User: How can a small protein grip a helical surface that mixes hydrophobic patches with charged side chains and exposed loops? The target is a site-specific integrase from Eubacteriales, possibly just one domain.

Target: MKLKDAIEEWLDELDIEKASKETIRAYTNSLKVFSKYMCDSTKLDNIKAIHIKEFAKFNKERGLKIKTQNGHISIISVLYTYLVDEVIVSKNLGYSVKLVNGNDKKEIEVLPKIKLKH

Starting minibinder: MKEKIKKEAEKFLEKRPNARINKKDLFAFLFALLFALDDDDDDDEDFEKFYKEAEKMVEEFLKKYQ

Predicted complex (target, then binder):
């Protein structure tokens, strides 16, 4: 199954479930970026945790805002929750990447690059 | 915006058993909705606010959908 086809199936399911247009649009826009990064013809079986980590690094290096960086990862995690629930994949690869500045402790020592003060 | 996000989250969660959504999945779901429905061009300060709001909503929904 190709990544592009999996994304389309999930977005169609959201439309059937009456998710808002705003939600579907944001998810579509975010996942277009991911799909283009991986190549539209990429098969799900070929996507590994390292690819999600590389996508996160790519977004950071191109200067995306922290909210946007974490938005991309969160949406990928929700996509993979759907794929796991449908037994299309066995693991949620979105959880291979921690959210930037989003640890369980107040200190951002695990992710030291960004301080919230700036 | 907060009320709209809560209503959309409640709609999705009512269709899913609580046993299928653990705390990590619920947090990712809520954060993705906060991001999708917020049109602000934000910075790092807005991320901390989003994170705290997502955590608060997770705790509220876990109490409701145990």
């Amino acid at each position: 199954m190709k990544l592009k086809d999996a994304i389309e199936e999930w977005l169609d399911e959201l439309d059937i479930e009456k998710a808002s247009k705003e939600t579907i649009r944001a998810y579509t826009n975010s996942l277009k970026v991911f799909s283009k990064y991986m190549c539209d013809s990429t098969k799900l079986d070929n996507i590994k945790a390292i690819h999600i980590k590389e996508f996160a690094k790519f977004n950071k290096e191109r200067g995306l805002k922290i909210k946007t960086q974490n938005g991309h990862i969160s949406i990928i995690s929700v996509l993979y929750t759907y794929l796991v629930d449908e037994v299309i994949v066995s693991k949620n690869l979105g959880y291979s990447v921690k959210l930037v500045n989003g640890n369980d402790k107040k200190e951002i020592e695990v992710l030291p690059k960004i301080k919230l003060k700036h | 915006m907060k009320e709209k996000i809560k209503k959309e989250a409640e709609k999705f969660l009512e269709k899913r058993p609580n046993a299928r959504i653990n705390k990590k999945d619920l947090f990712a779901f809520l954060f993705a909705l906060l991001f999708a429905l917020d049109d602000d061009d934000d910075d790092d300060e807005d991320f901390e606010k989003f994170y705290k709001e997502a955590e608060k909503m997770v705790e509220e929904f876990l109490k409701k959908y145990q």

Reply: It has to cover the hydrophobic patches while leaving buried polar groups with partners. The structures and binding effects here are model predictions, and experiments might disagree. Each mutant adds binder edits to the best design so far, the reference, and is compared with it.

User: What does K24R do?

Reply: It ranks about the same, so the reference stays. In helix 3, arginine lies against target Y95 and hydrogen-bonds to it through the binder's backbone, just as lysine does.

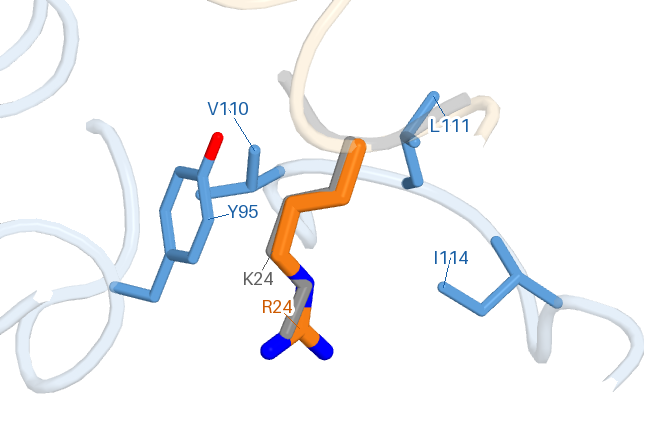
K24R near target Y95, with the old side chain gray, the new one orange and target residues blue. Only one of the repeated predictions is pictured each time, with dashes for its possible hydrogen bonds; the description keeps to bonds found in a majority of the models.

User: And A32E/Y51K?

Reply: This pair ranks far lower and is dropped. No reliable binding arrangement emerges. Binder A32 nestles against target Y27, S74 and I75, where glutamate would plausibly bury a charge. Binder Y51 has no steady contact, but its edit could also contribute.

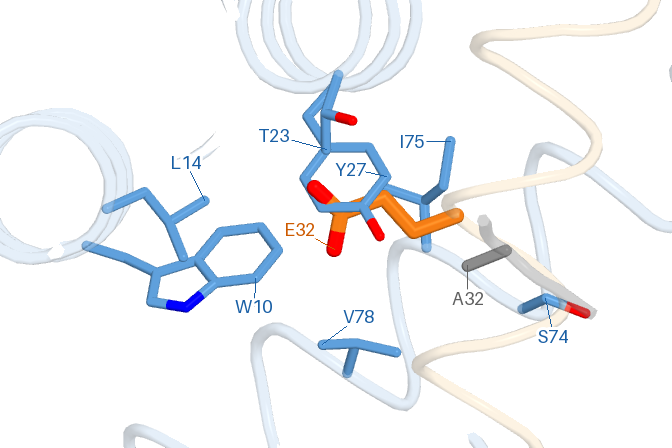
A32E overlaid on the earlier pose, near target Y27, S74 and I75.

User: What about F27L/E48K?

Reply: The ranking hardly moves, and neither edit stays. Leucine gives up a faint contact with target L99, while lysine grazes target N101 and N103. The binder shifts, bringing its F31 onto target L99 but breaking its E8 hydrogen bonds to target S20 and T23.

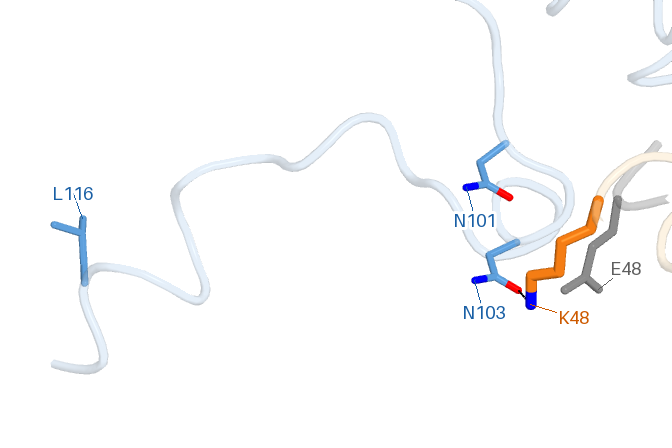
E48K near target N101 and N103.

User: How does A19Y/F35Y fare?

Reply: It outperforms the reference in silico and replaces it. In helix 2, tyrosine reaches target T81, where alanine made no steady contact. Binder Y35 keeps phenylalanine's contacts with target K67, T68, G71 and I75. The added surface may help, though the edits' effects cannot be separated.

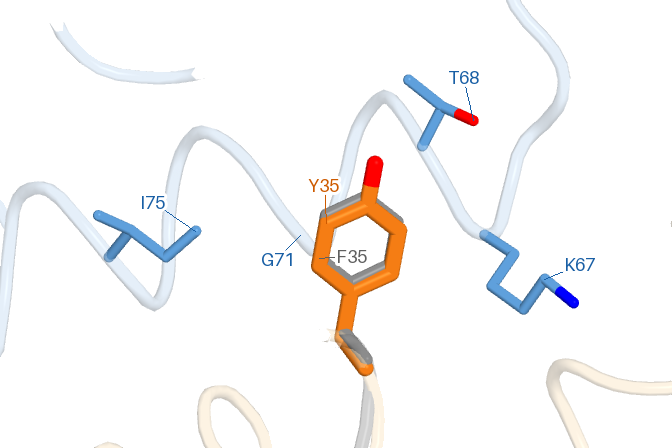
F35Y against target K67, T68, G71 and I75.

User: What happens with F47N?

Reply: The modelled interface improves, making this the reference. In helix 4, phenylalanine only rests against target residues, including I66, N70 and V100. Asparagine stays against target I66 and hydrogen-bonds to target N70 and the backbone of V100, G102 and N103. Exposed loop backbone apparently suits an amide better than a ring.

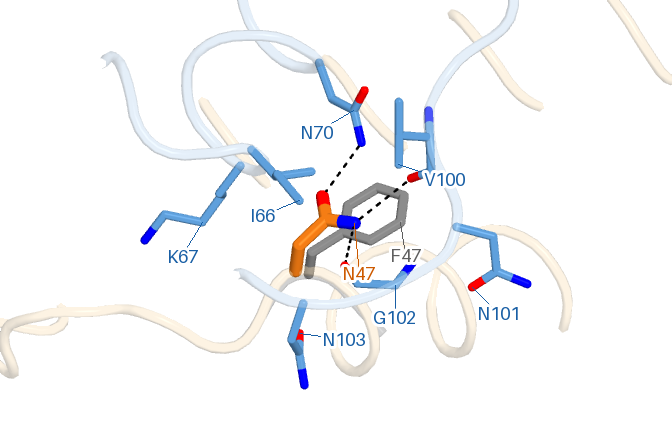
F47N among target I66, N70, V100, G102 and N103.

User: And F27M/D46L?

Reply: They are predicted to be harmless but bring no gain, so neither is kept. Methionine takes over phenylalanine's contact with target L99, and leucine leans on target N103, which aspartate only brushed.

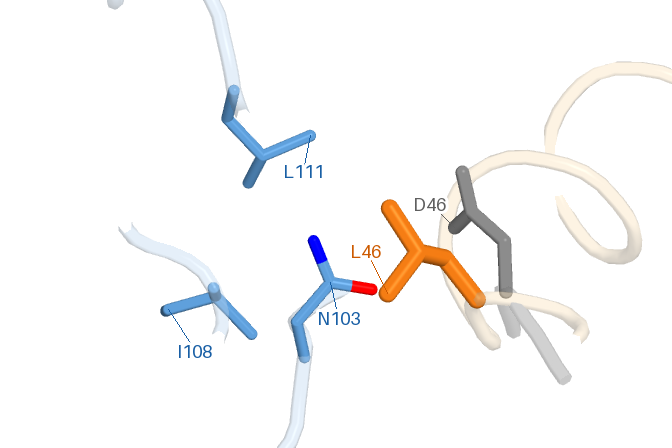
D46L near target N103.

User: What about A28W/L33T?

Reply: The mutant ranks far worse and is discarded. Where alanine made only light contacts, tryptophan presses on target I73, S74, S77 and L99. Threonine loses leucine's contact with target T23, and hydrogen bonds to target K18, S20 and Y95 disappear elsewhere. The bulky ring may unseat helix 3, or the shorter side chain may undermine it.

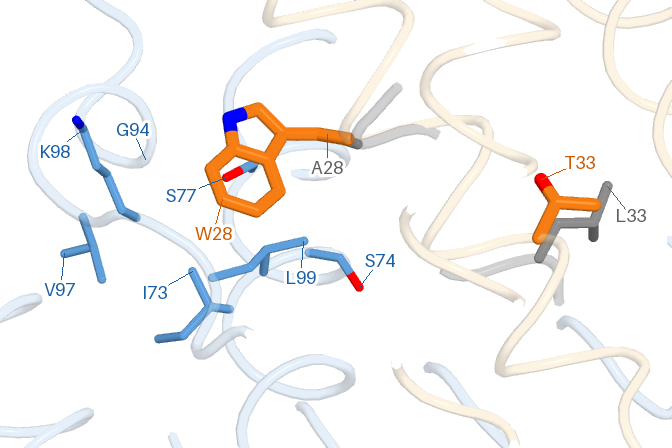
A28W/L33T, with target I73, S74, S77 and L99.

User: How does R16Q/K24A/A32N do?

Reply: It underperforms badly in silico, with no dependable pose, and is set aside. The edits remove the charge pairing with target D85, shorten the side chain covering target Y95 and put an amide into alanine's snug site by target I75. Any could be responsible.

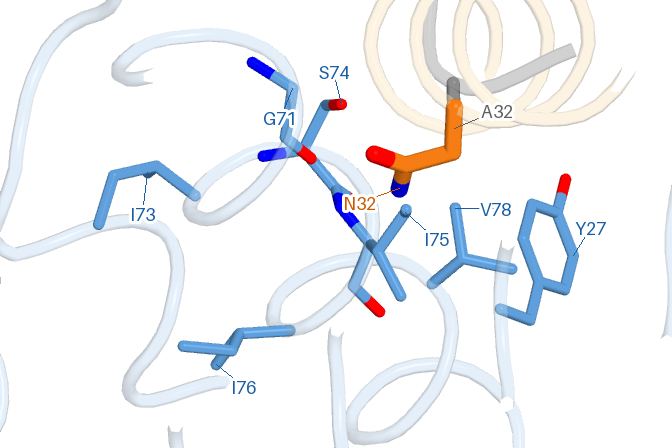
A32N overlaid on the earlier pose, near target Y27, S74 and I75.

User: And K4R/F12L/D41E?

Reply: This mutant ranks higher and becomes the reference. In helix 1, leucine settles on target A19, whereas phenylalanine skimmed target T81. Arginine only grazes target E22, lysine's salt-bridge partner, and binder position 41 has no steady contact either way. These contacts do not clearly explain the gain.

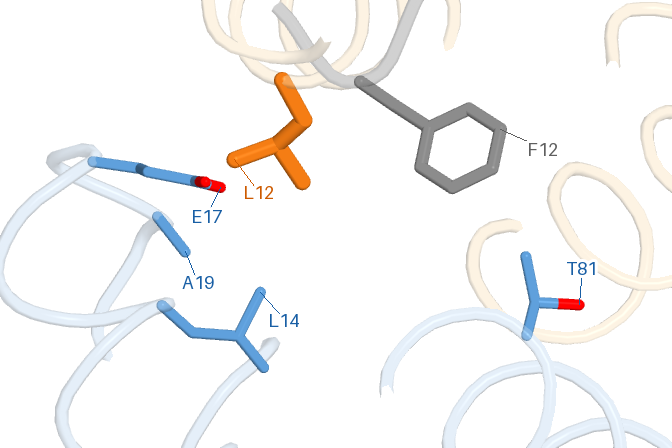
F12L near target A19 and T81.

User: What does Y35F/N47F do?

Reply: The modelled interface deteriorates, so binder Y35 and N47 stay. Both rings at position 35 touch the same target residues, but F47 forfeits the hydrogen bonds to target N70 and the loop. That loss is the likelier cause, given how F47N fares alone.

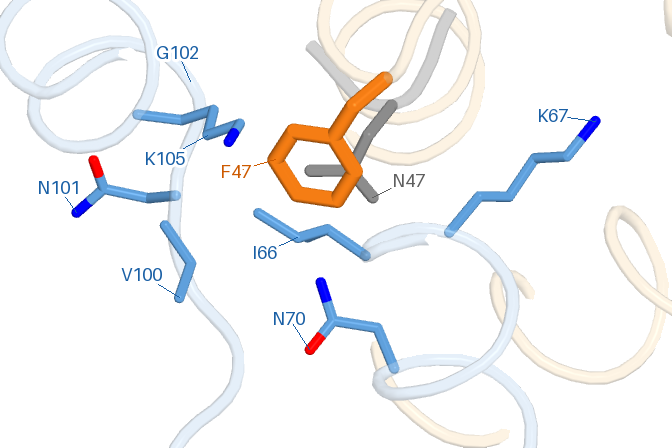
N47F near target N70, V100 and G102.

User: What about K24R/D25T/A28N/D46V?

Reply: Together they are predicted to be helpful, and all carry forward. Arginine and threonine hydrogen-bond to target Y95, as the old residues did, and threonine adds contact with target T81. Asparagine turns alanine's glancing contact with target S77 into a hydrogen bond, while valine rests on target K67, which aspartate only brushed. K24R alone made little difference earlier, so the others probably matter more.

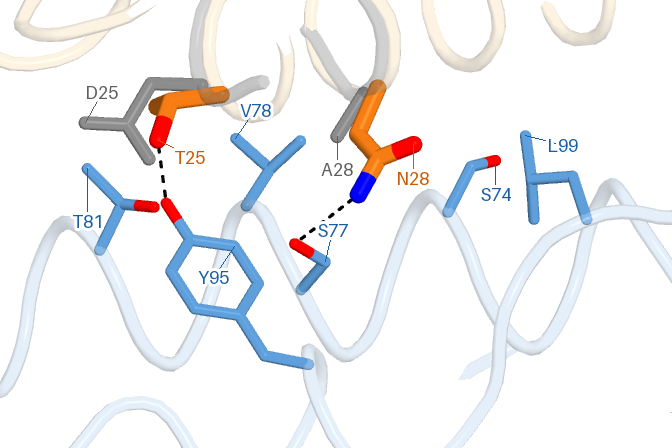
A28N and D25T near target S77, T81 and Y95.

User: And N18A/E48K?

Reply: The pair ranks better and is adopted. Alanine stays against target D85 without asparagine's hydrogen bond. Lysine trades glutamate's contact with target G102 for light ones with N101 and N103, and binder N47 gains a hydrogen bond to target N101's backbone. The cause is unclear, and E48K brought no gain alongside F27L.

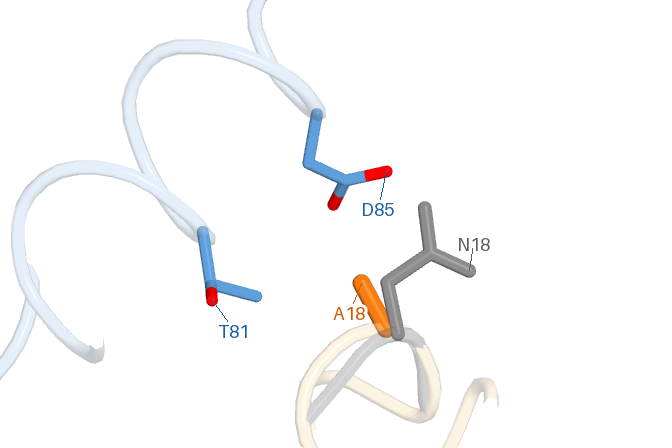
N18A near target T81 and D85.

User: How does R24K/F31Y/E41D fare?

Reply: It ranks lower, leaving the reference in place. Tyrosine keeps the ring's contacts and adds a hydrogen bond to target N70. However, lysine loses arginine's bond to target Y95 and contact with K98, and aspartate loses glutamate's backbone bond to target K67. Binder N47 also releases target N101. These losses may outweigh the new bond.

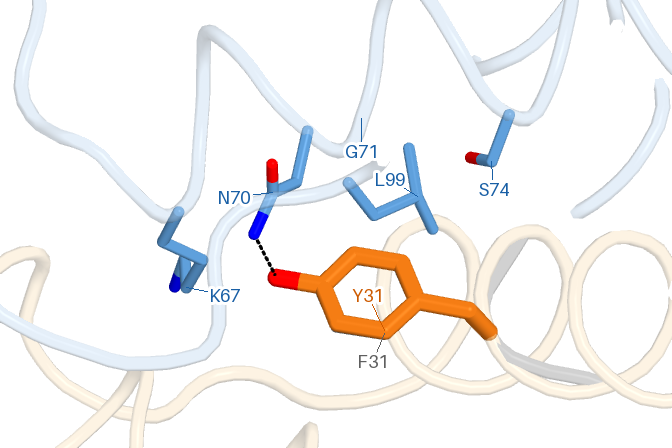
F31Y near target N70, S74 and L99.

User: What about F50L/E53I?

Reply: A much worse ranking rules this pair out. Binder F50 rests on target K67, and binder E53 has no steady contact. The mutant yields no trustworthy pose, so there are no new contacts to explain the drop.

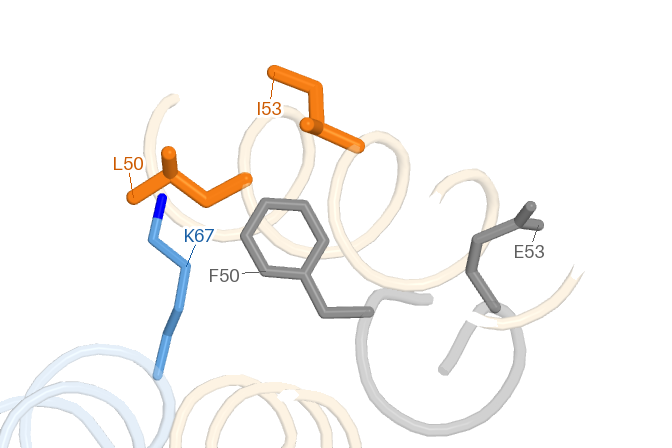
F50L/E53I overlaid on the earlier pose, near target K67.

User: And L12K/L33I?

Reply: The modelled interface deteriorates sharply, and both are dropped. Lysine abandons leucine's contact with target A19, and binder E8 and K11 lose their packing on that same target loop. Isoleucine, like leucine, only skims target Y27. Helix 1 seems to loosen, though either edit could be the cause.

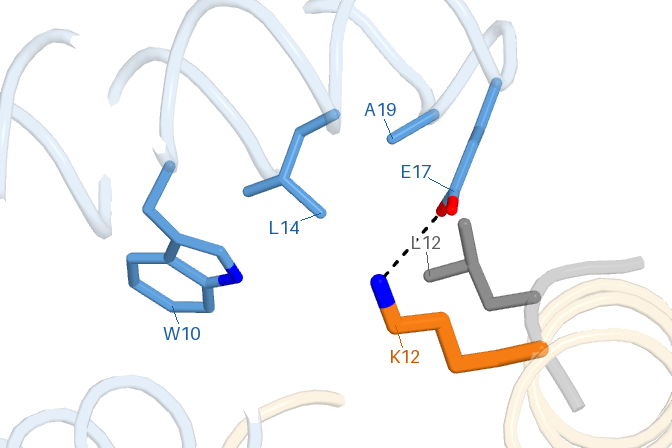
L12K near target W10, L14 and A19.

User: What does I21K/F50L do?

Reply: It outperforms the reference in silico and takes its place. Neither residue at binder position 21 has a steady target contact. Leucine covers target K67 as phenylalanine did, and binder D38 gains a salt bridge to that lysine as binder E41 loses its bond. The gain has no clear source, but leucine's fit here casts suspicion on E53I in the earlier pair.

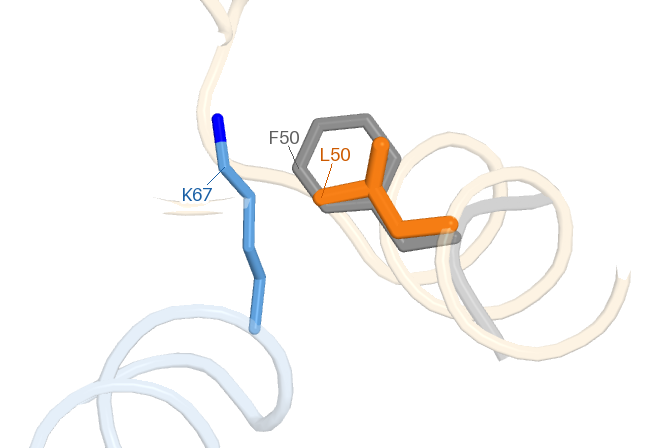
F50L beside target K67.

User: And D40E/E45K?

Reply: The ranking is essentially unchanged, so neither is kept. Binder position 40 bonds to target K67 through its backbone, which either acid can do, and position 45 has no steady contact before or after.

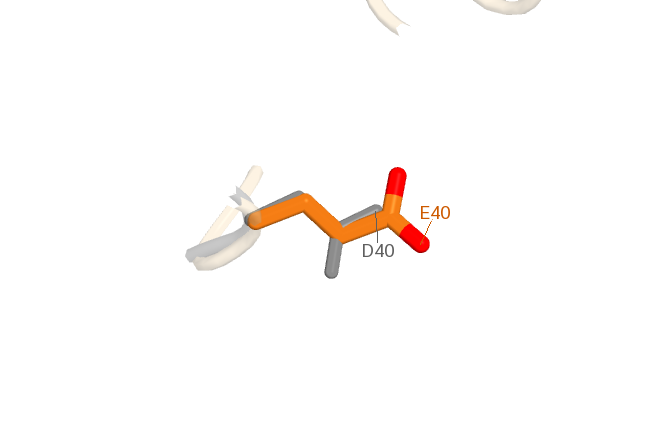
D40E, with no target residue close enough to be drawn.

User: Which design is best overall?

Reply: The reference established by I21K/F50L ranks far higher than the start, with a confidently predicted interface.

Final minibinder: MKERIKKEAEKLLEKRPAYRKNKRTLFNFLFALLYALDDDEDDDEVNKKLYKEAEKMVEEFLKKYQ

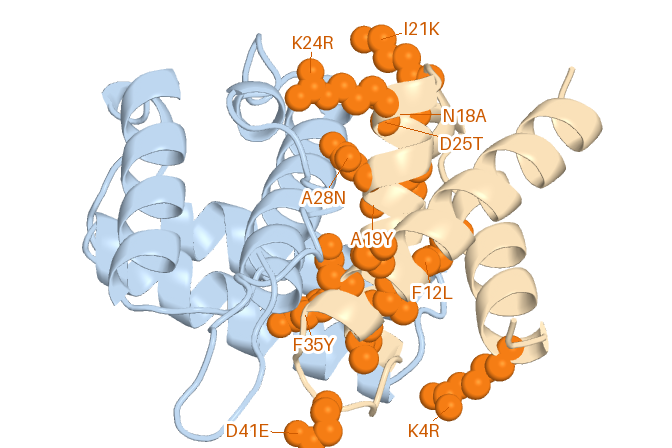
The final complex, with the target pale blue, the binder pale orange and side chains that differ from the start as orange spheres.

User: What does this target want from a binder?

Reply: The predictions favor a largely hydrophobic face on helix 3, with polar contacts around it. Binder F29, F31 and Y35 cover target V78, L99 and I75 respectively, with small A32 tucked among them. The best-supported single choice is binder N47, whose amide bonds to target N70 and the neighboring loop.

Other preferences rest on grouped edits or persistent contacts. Binder R24, T25 and N28 supply hydrogen bonds to target Y95 and S77, and binder Y19 lays a ring on target T81. Binder E8 and L12 hold the loop around target S20. Charges are complementary: binder R16 faces target E13, E17, D85 and E86, while binder D38 meets target K67, also flanked by hydrophobic binder V46 and L50.

The predictions argue against phenylalanine at binder position 47. Less certainly, because these edits never come alone, they warn against larger polar residues at 32, tryptophan at 28, lysine at 12, and replacing binder L33 or E53 with a β-branched residue.